# Designing a minibinder against DIS3 like exosome 3'-5' exoribonuclease

How do you grip a surface where positive charges lie among oily and aromatic side chains? Covering the oily parts releases water favourably, but burying a charge without a partner is costly. This site on DIS3 like exosome 3'-5' exoribonuclease poses that problem for a 63-residue helical binder.

Target sequence: MLRTEKVLLLRSLQGRSMRVVREHYLRPDVPCGSALFPQPALLFYGKLLSDDVTHYVVPDWKVLQDYLEILEFPELKGLVFMQTACQAMQQQKGRRQHNKLRNLVRDARHDCIVFFNEFQLLSYLPRERGESLEKWQTRSIYNASVWYYNHFSGQMPIVMVTEDEEAVQLFGSETEGVFVISFKNYLDNFWPDLKAAHELLDSILQSRRERESESHENSGKEYPEHLPTEILEAGIKSGLYIQGVLSVNKHRAQVEAFMRFQGTSNKEKGEDQFSLRHSALLYYGGFS

Starting binder: MKSYAEIIADIMLKGNEPEFLLRAEAMLPYHSDRDIDWLKEVARTQVKDEDLREIYLEELNKY

The two are predicted to dock like this:
Amino acid sequence: MLRTEKVLLLRSLQGRSMRVVREHYLRPDVPCGSALFPQPALLFYGKLLSDDVTHYVVPDWKVLQDYLEILEFPELKGLVFMQTACQAMQQQKGRRQHNKLRNLVRDARHDCIVFFNEFQLLSYLPRERGESLEKWQTRSIYNASVWYYNHFSGQMPIVMVTEDEEAVQLFGSETEGVFVISFKNYLDNFWPDLKAAHELLDSILQSRRERESESHENSGKEYPEHLPTEILEAGIKSGLYIQGVLSVNKHRAQVEAFMRFQGTSNKEKGEDQFSLRHSALLYYGGFS
Amino acid sequence: MKSYAEIIADIMLKGNEPEFLLRAEAMLPYHSDRDIDWLKEVARTQVKDEDLREIYLEELNKY
């Protein structure tokens, strides 16, 4: 396992650079930021991710970069921006997009948070030898998504949204309760009636196709040919059931998802030991 | 459990400049003005090393 090093310019060394090994600064107590998990300490962050949604949404860095304006729609709740995704978008020199993300996260009315997955002892993954930066970023965001699912004992389905077709295929069925789908499939299946979001997505996709027309030879990279009805059914079913207290907006969204789910199949699913299988042996003390 | 701002404050008080810089870049952009102002106050009043205090305040003033 290769250690992840970062070069810092230190004033205490009179401006000399220092190589910092990230593994030396991992913490077991990085806050998850969710109301679903008890928060006995002071919460100076200003908000918590809601516990009254059917799932949490984890955009990868490209989704965050390209579709941030859609993520700003108030109907989209339970958004977890992993540190890895935020920093990757920042490195693309998207100052306007970075400022928009910062404002969104700081807005107490918007149901989103940043999770510092690269500082959490159990969610951190070092980059493998020969692994590209983009592959490592995607794998890290997926691993943090699995950490979230296990952290909540499988009570909250996690939907990672990515533009990486290989990640959809590789991770899409690896963890029950953690789904990996394209952003278009996410809107089509979870928010079919949110017309403004679909119109904006179509506009963004059309603009991207026009820019790529002279150099486009990406045949076979279309996500839409795989509409994962079983993944949607599993995600909705595992996160849906009537509790004693529902908000009007949560109830409406759950009713709409339930009616769509009934049109495809009836799947019942309680928790099993699946989440323990994935999290324990790759990252825990037996390997320290 | 500590908040993200409290974690940064602890790091400043321990005098660990490398850890402060590592975490500040990732965490500070997403903290409120109130949290940033509180961290500046911690640096001004509780960091005894004058050089470290100046380094922390310089970084915090970016946000």

Every structure and outcome here comes from computation, not measurement. Each mutant changes binder residues in the running best and is compared with it.

## P18A, E19R and Y63F

Is binding up, down or flat after P18A, E19R and Y63F?

Prediction: Far down.

In helix 2, P18 rests on target M18 and E19 on target Y25, while the terminal Y63 hydrogen-bonds through its backbone to target R102. The mutant has no reliable docking position, so the cause is unclear, though a new arginine might repel target R27. The starting design stays.

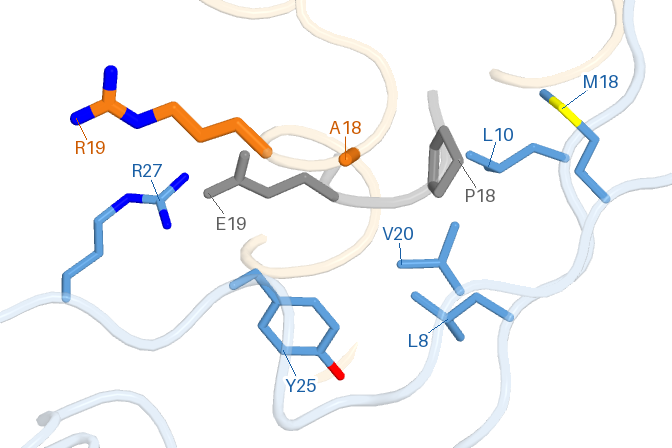
P18A and E19R near target M18, Y25 and R27, with old side chains gray, new ones orange and target residues blue. In every panel, a dashed line is a polar contact in that particular model; the text counts only contacts that most of the models share.

## R23L and Y30M

Do R23L and Y30M damage binding?

Prediction: They do, severely.

Both sit in helix 2. R23 hydrogen-bonds to the backbone of target Y25, and Y30 nestles among target C86, L101, R102, V105 and V114. Leucine cannot make that side-chain bond and methionine lacks a broad ring, so either could explain why the mutant finds no dependable fit. It is dropped.

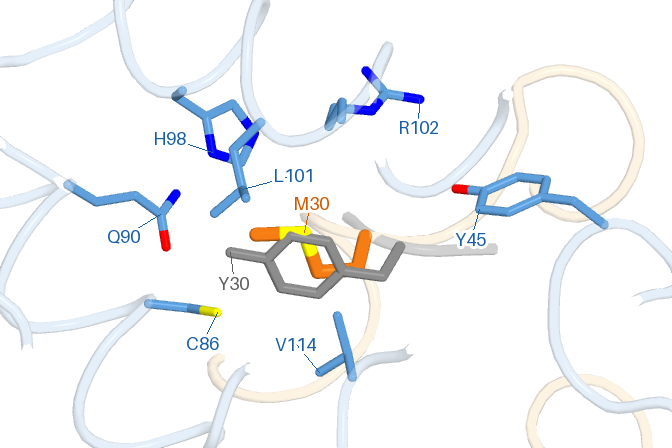
Y30M with target C86, L101, R102 and V114.

## L22Y and E54D

Is the effect of L22Y and E54D on affinity positive, negative or null?

Prediction: Essentially null.

In helix 2, L22 touches target Y25 and F119, and the larger tyrosine also reaches target L8, V20 and R22. Position 54, in helix 4, makes no lasting contact either way. The wider contact brings no evident benefit, and neither change is kept.

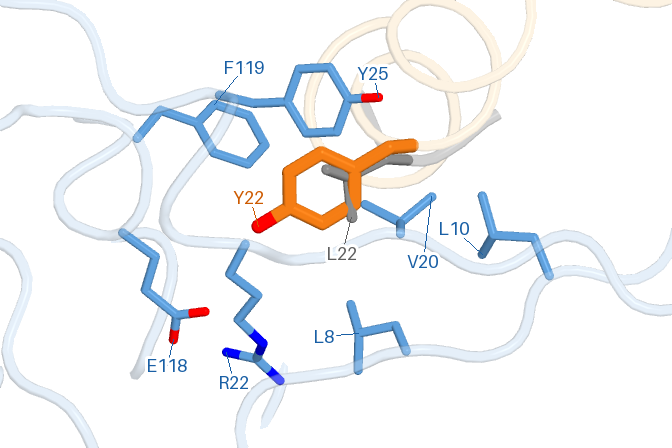
L22Y with target L8, V20, R22, Y25 and F119.

## E17L and I55A

Do E17L and I55A sacrifice binding strength?

Prediction: No, strength is roughly preserved.

Leucine at 17, in helix 2, still touches target L10 but gives up hydrogen bonds to target R11 and S12. Alanine at 55, in helix 4, loses contact with target R11. Those links may be dispensable, or offset by new packing from binder L21 and L22. The running best stands.

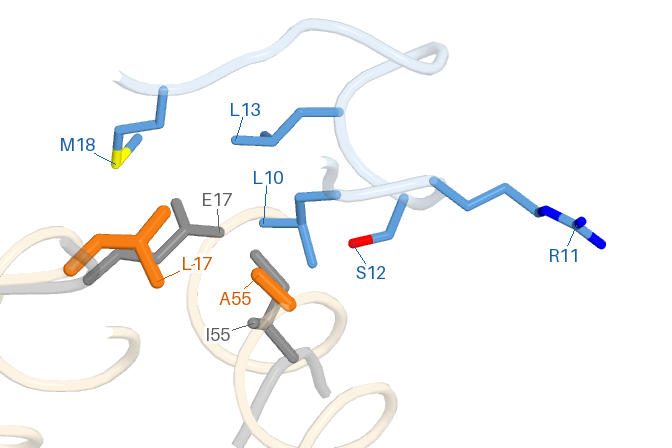
E17L and I55A beside target L10, R11 and S12.

## E17D, E19A and Y30Q

What's the verdict on E17D, E19A and Y30Q?

Prediction: Unfavourable, with much weaker binding.

No trustworthy complex emerges. These helix 2 changes shorten the side chains facing target S12 and Y25 and put a polar amide where a ring met target L101, V105 and V114. Losing the ring is a plausible cause, but not an isolated one. The mutant is discarded.

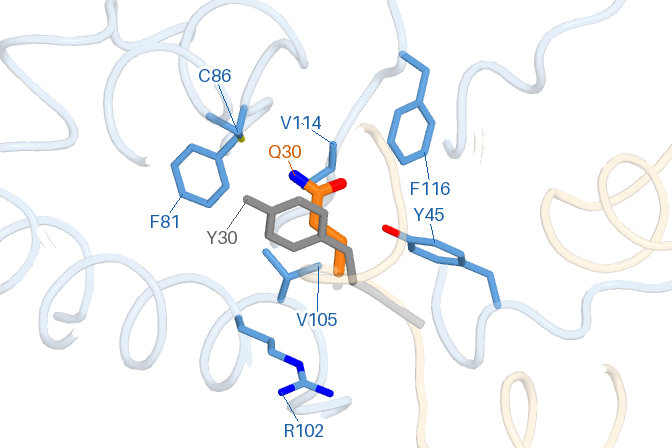
Y30Q laid onto the earlier design's pose, with target C86, R102, V105 and V114.

## Y4I, L22H and H31L

After Y4I, L22H and H31L, does binding go up, go down or stay flat?

Prediction: Down.

In helix 1, isoleucine keeps contact with target P31 and F116 but loses target V30 and a hydrogen bond to the P31 backbone. H22 retains leucine's partners, while L31, in a loop, gains a backbone bond to target R106. Binder Y63 releases target R102. The contacts single out no culprit, and nothing is kept.

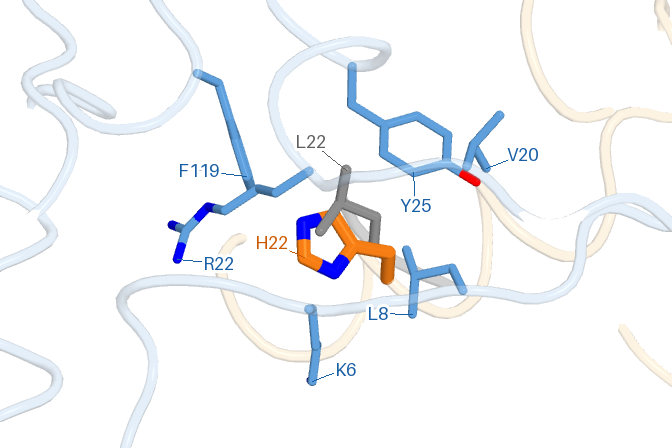
L22H with target Y25 and F119.

## N16E and E17D

Assess whether N16E and E17D harm binding.

Prediction: They do; binding suffers.

Loop residue 16 loses a glancing contact with target Y25. The shorter D17 loses target L10, R11 and S12, only brushing L13. Since E17L shed the same hydrogen bonds without a net penalty, their loss alone seems an insufficient explanation. The running best is unchanged.

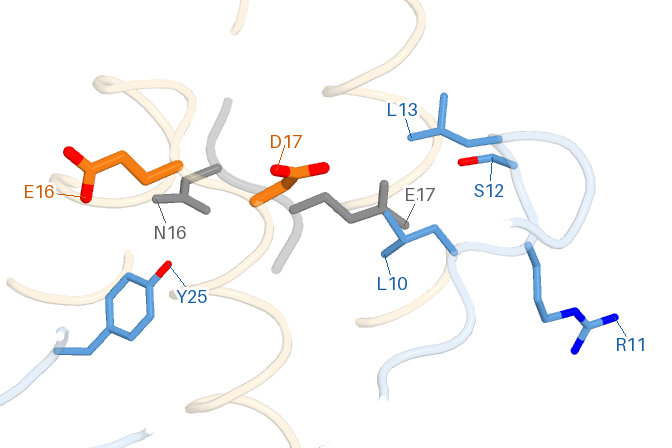
N16E and E17D near target L10, R11, S12 and Y25.

## E25D and Y30Q

Do E25D and Y30Q have a positive, negative or null effect on affinity?

Prediction: Strongly negative.

E25, in helix 2, forms a salt bridge with target K6 that aspartate may be too short to keep. The mutant cannot be placed with confidence and is rejected. Different companion changes have now accompanied the same collapse when Y30 is replaced, which suggests that its ring matters.

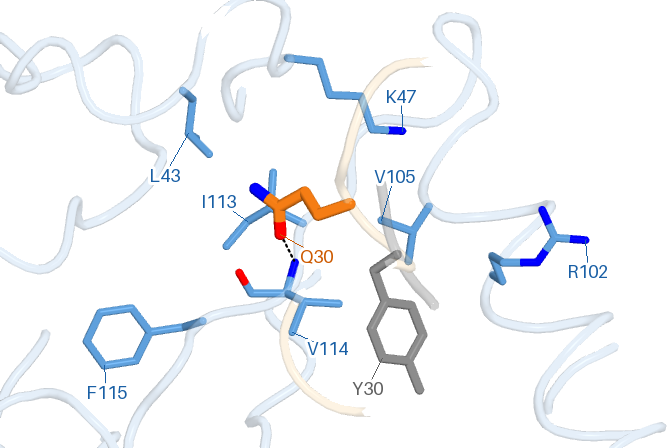
Y30Q with target R102, V105 and V114.

## K14E and R23Y

Do K14E and R23Y cost binding strength?

Prediction: No, strength improves greatly.

K14, in helix 1, has no stable partner, whereas glutamate forms a salt bridge with target R27. Y23 preserves arginine's hydrogen bond to the target Y25 backbone and its contacts with target R27 and F119, and adds packing against Y25. Both changes remove positive charge near R27, a likely benefit, though their shares cannot be separated. This becomes the running best.

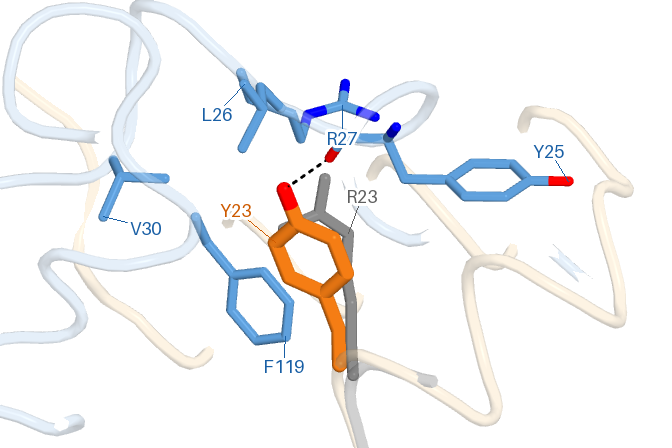
R23Y with target Y25, R27 and F119.

## E6S, I7V and M27E

What's the verdict on E6S, I7V and M27E?

Prediction: Neutral, with binding about unchanged.

In helix 1, position 6 loses a faint contact with target L42, and position 7 shifts from target D29 to P31. In helix 2, E27 leans on target F116 as methionine does, perhaps through its methylene groups. The changes are tolerated but not carried forward.

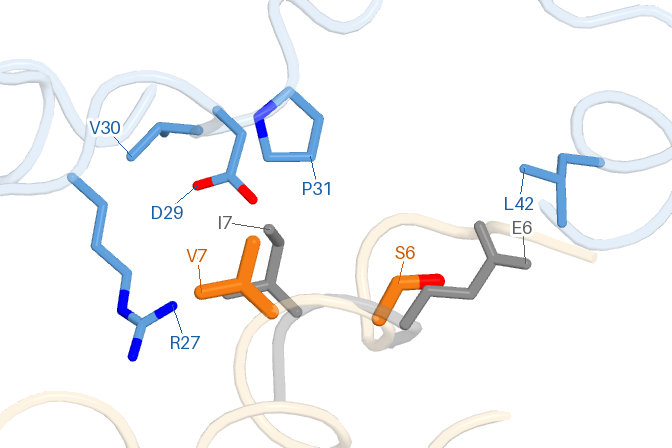
E6S and I7V near target D29, P31 and L42.

## Y4N and E17L

Up, down or flat: where does binding go with Y4N and E17L?

Prediction: Up.

N4 still sits against target P31 and F116 but loses tyrosine's hydrogen bonds to the target backbone. L17 gives up its bonds to target R11 and S12 and only grazes L10. Binder I7 gains target V30, and binder L22 gains target R22 and F119. The helices may settle better, although the changed residues' own contacts do not explain the gain. This is the new running best.

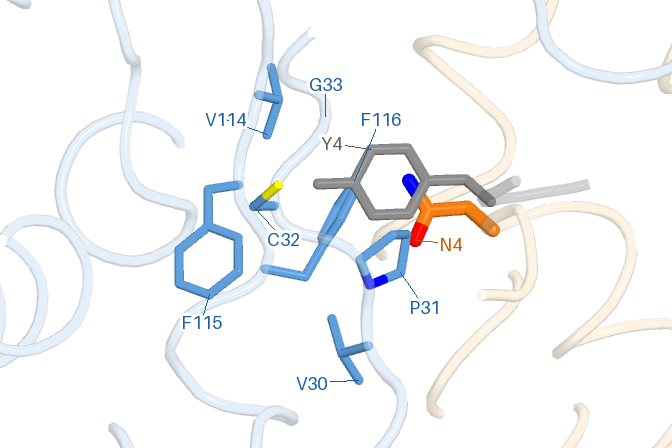
Y4N with target V30, P31, V114 and F116.

## L17I and I55K

Is binding damaged by L17I and I55K?

Prediction: It isn't; binding is about stable.

Position 17 loses its light touch on target L10, and position 55 trades a marginal contact with target S12 for one with L13. Both now lie at the fringe, which probably explains the indifference. Neither change is adopted.

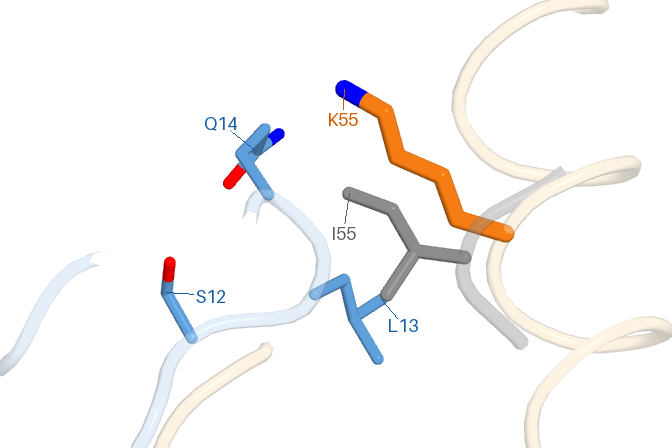
I55K near target S12, L13 and Q14.

## L17E, L22S and H31Q

Positive, negative or null: how do L17E, L22S and H31Q affect affinity?

Prediction: Positive.

The restored E17 makes no persistent contact. Serine at 22 gives up leucine's packing on target R22 and Y25 and only skims F119. Q31 keeps histidine's backbone bond to target R106. Binder E25 also loses its salt bridge to target K6, so the contacts leave the improvement unexplained. All three changes enter the running best.

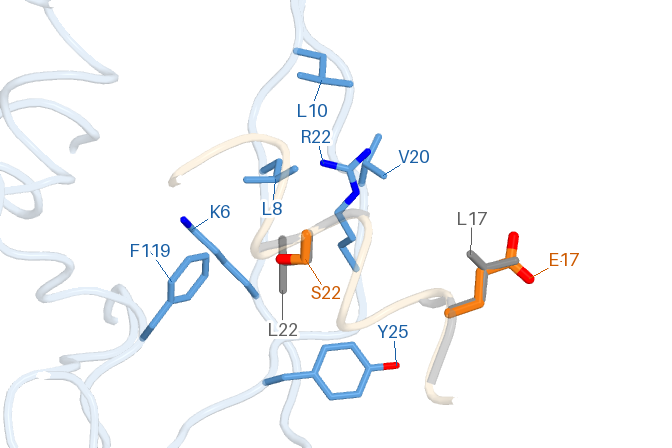
L22S and L17E near target L10, R22, Y25 and F119.

## E19K and Y30E

Is binding strength sacrificed with E19K and Y30E?

Prediction: Yes, a great deal of it.

E19 now forms a salt bridge with target R27, which lysine would be expected to repel. Y30E puts a charge where the ring meets target L101, V105, V114 and F116. Either could account for the lack of a credible bound arrangement, and the mutant is set aside.

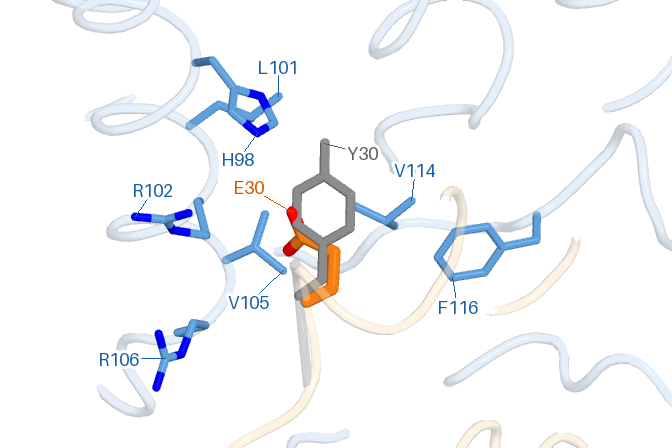
Y30E laid onto the earlier design's pose, with target L101, R102, V105, V114 and F116.

## E19T and S22G

What's the verdict on E19T and S22G?

Prediction: Unfavourable, with weaker binding.

Threonine keeps contact with target Y25 but loses the salt bridge to target R27. Glycine makes only faint contacts and may loosen helix 2. Binder K2 also leaves target D29 and approaches the like-charged R27. Poorer charge pairing is a reasonable suspect, and the running best holds.

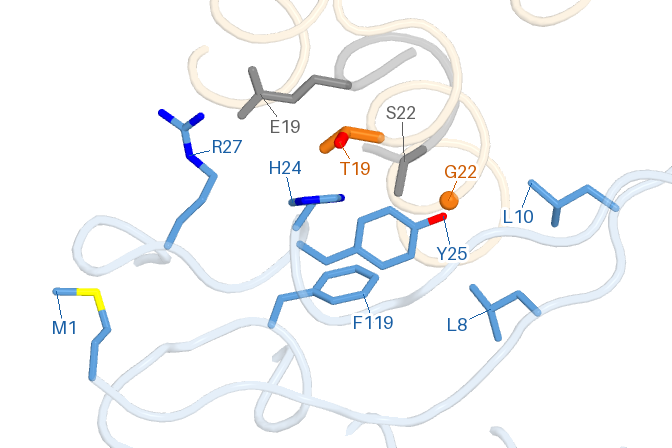
E19T and S22G near target L8, Y25, R27 and F119.

## Y23M and P29Q

Is binding up, down or flat following Y23M and P29Q?

Prediction: Down.

Methionine retains packing on target Y25, R27 and F119 but loses the hydrogen bond to the Y25 backbone. In helix 2, Q29 gains a hydrogen bond to target H98, which proline only brushes, while binder Y30 loses target L101. The new bond apparently cannot repay the losses, and neither change is kept.

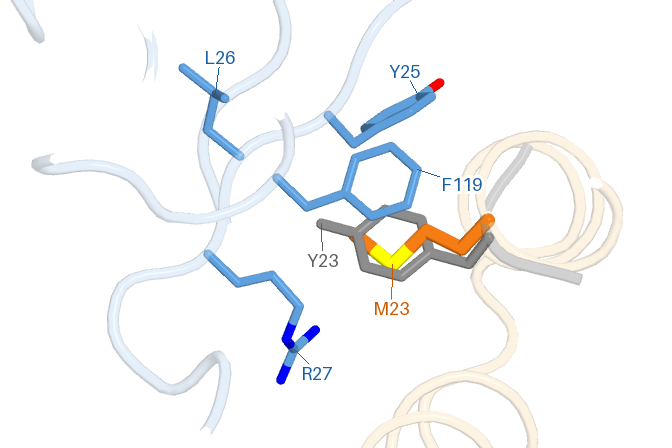
Y23M with target Y25, R27 and F119.

## What this target wants

The best design overall carries Y4N, K14E, L22S, R23Y and H31Q, and its predicted binding is far better than the starting binder's.

Final binder: MKSNAEIIADIMLEGNEPEFLSYAEAMLPYQSDRDIDWLKEVARTQVKDEDLREIYLEELNKY

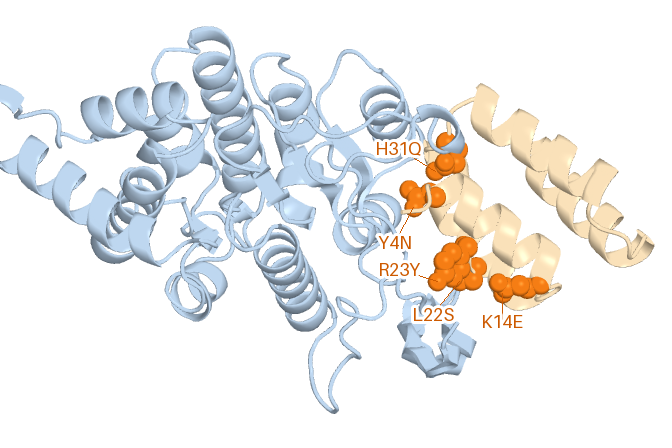
The final complex, with the target pale blue, the binder pale orange and side chains that differ from the start as orange spheres.

The predictions favour an interface built around helix 2, though no change was tried alone. Binder position 30 appears to need a broad aromatic side chain against target L101, V105, V114 and F116. Position 23 favours tyrosine, which both packs and hydrogen-bonds at target Y25. Between them, binder A26 and M27 cover target F116 and F119.

The modelled charge pairs place binder E14 and E19 against target R27, binder D33 against target R106, and binder K2 against target D29. Binder positions 4 and 22 need no large side chain, and position 17 can do without its hydrogen bonds.

The predictions argue against replacing Y30, giving up the hydrogen bond at binder position 23, or bringing positive charge near target R27.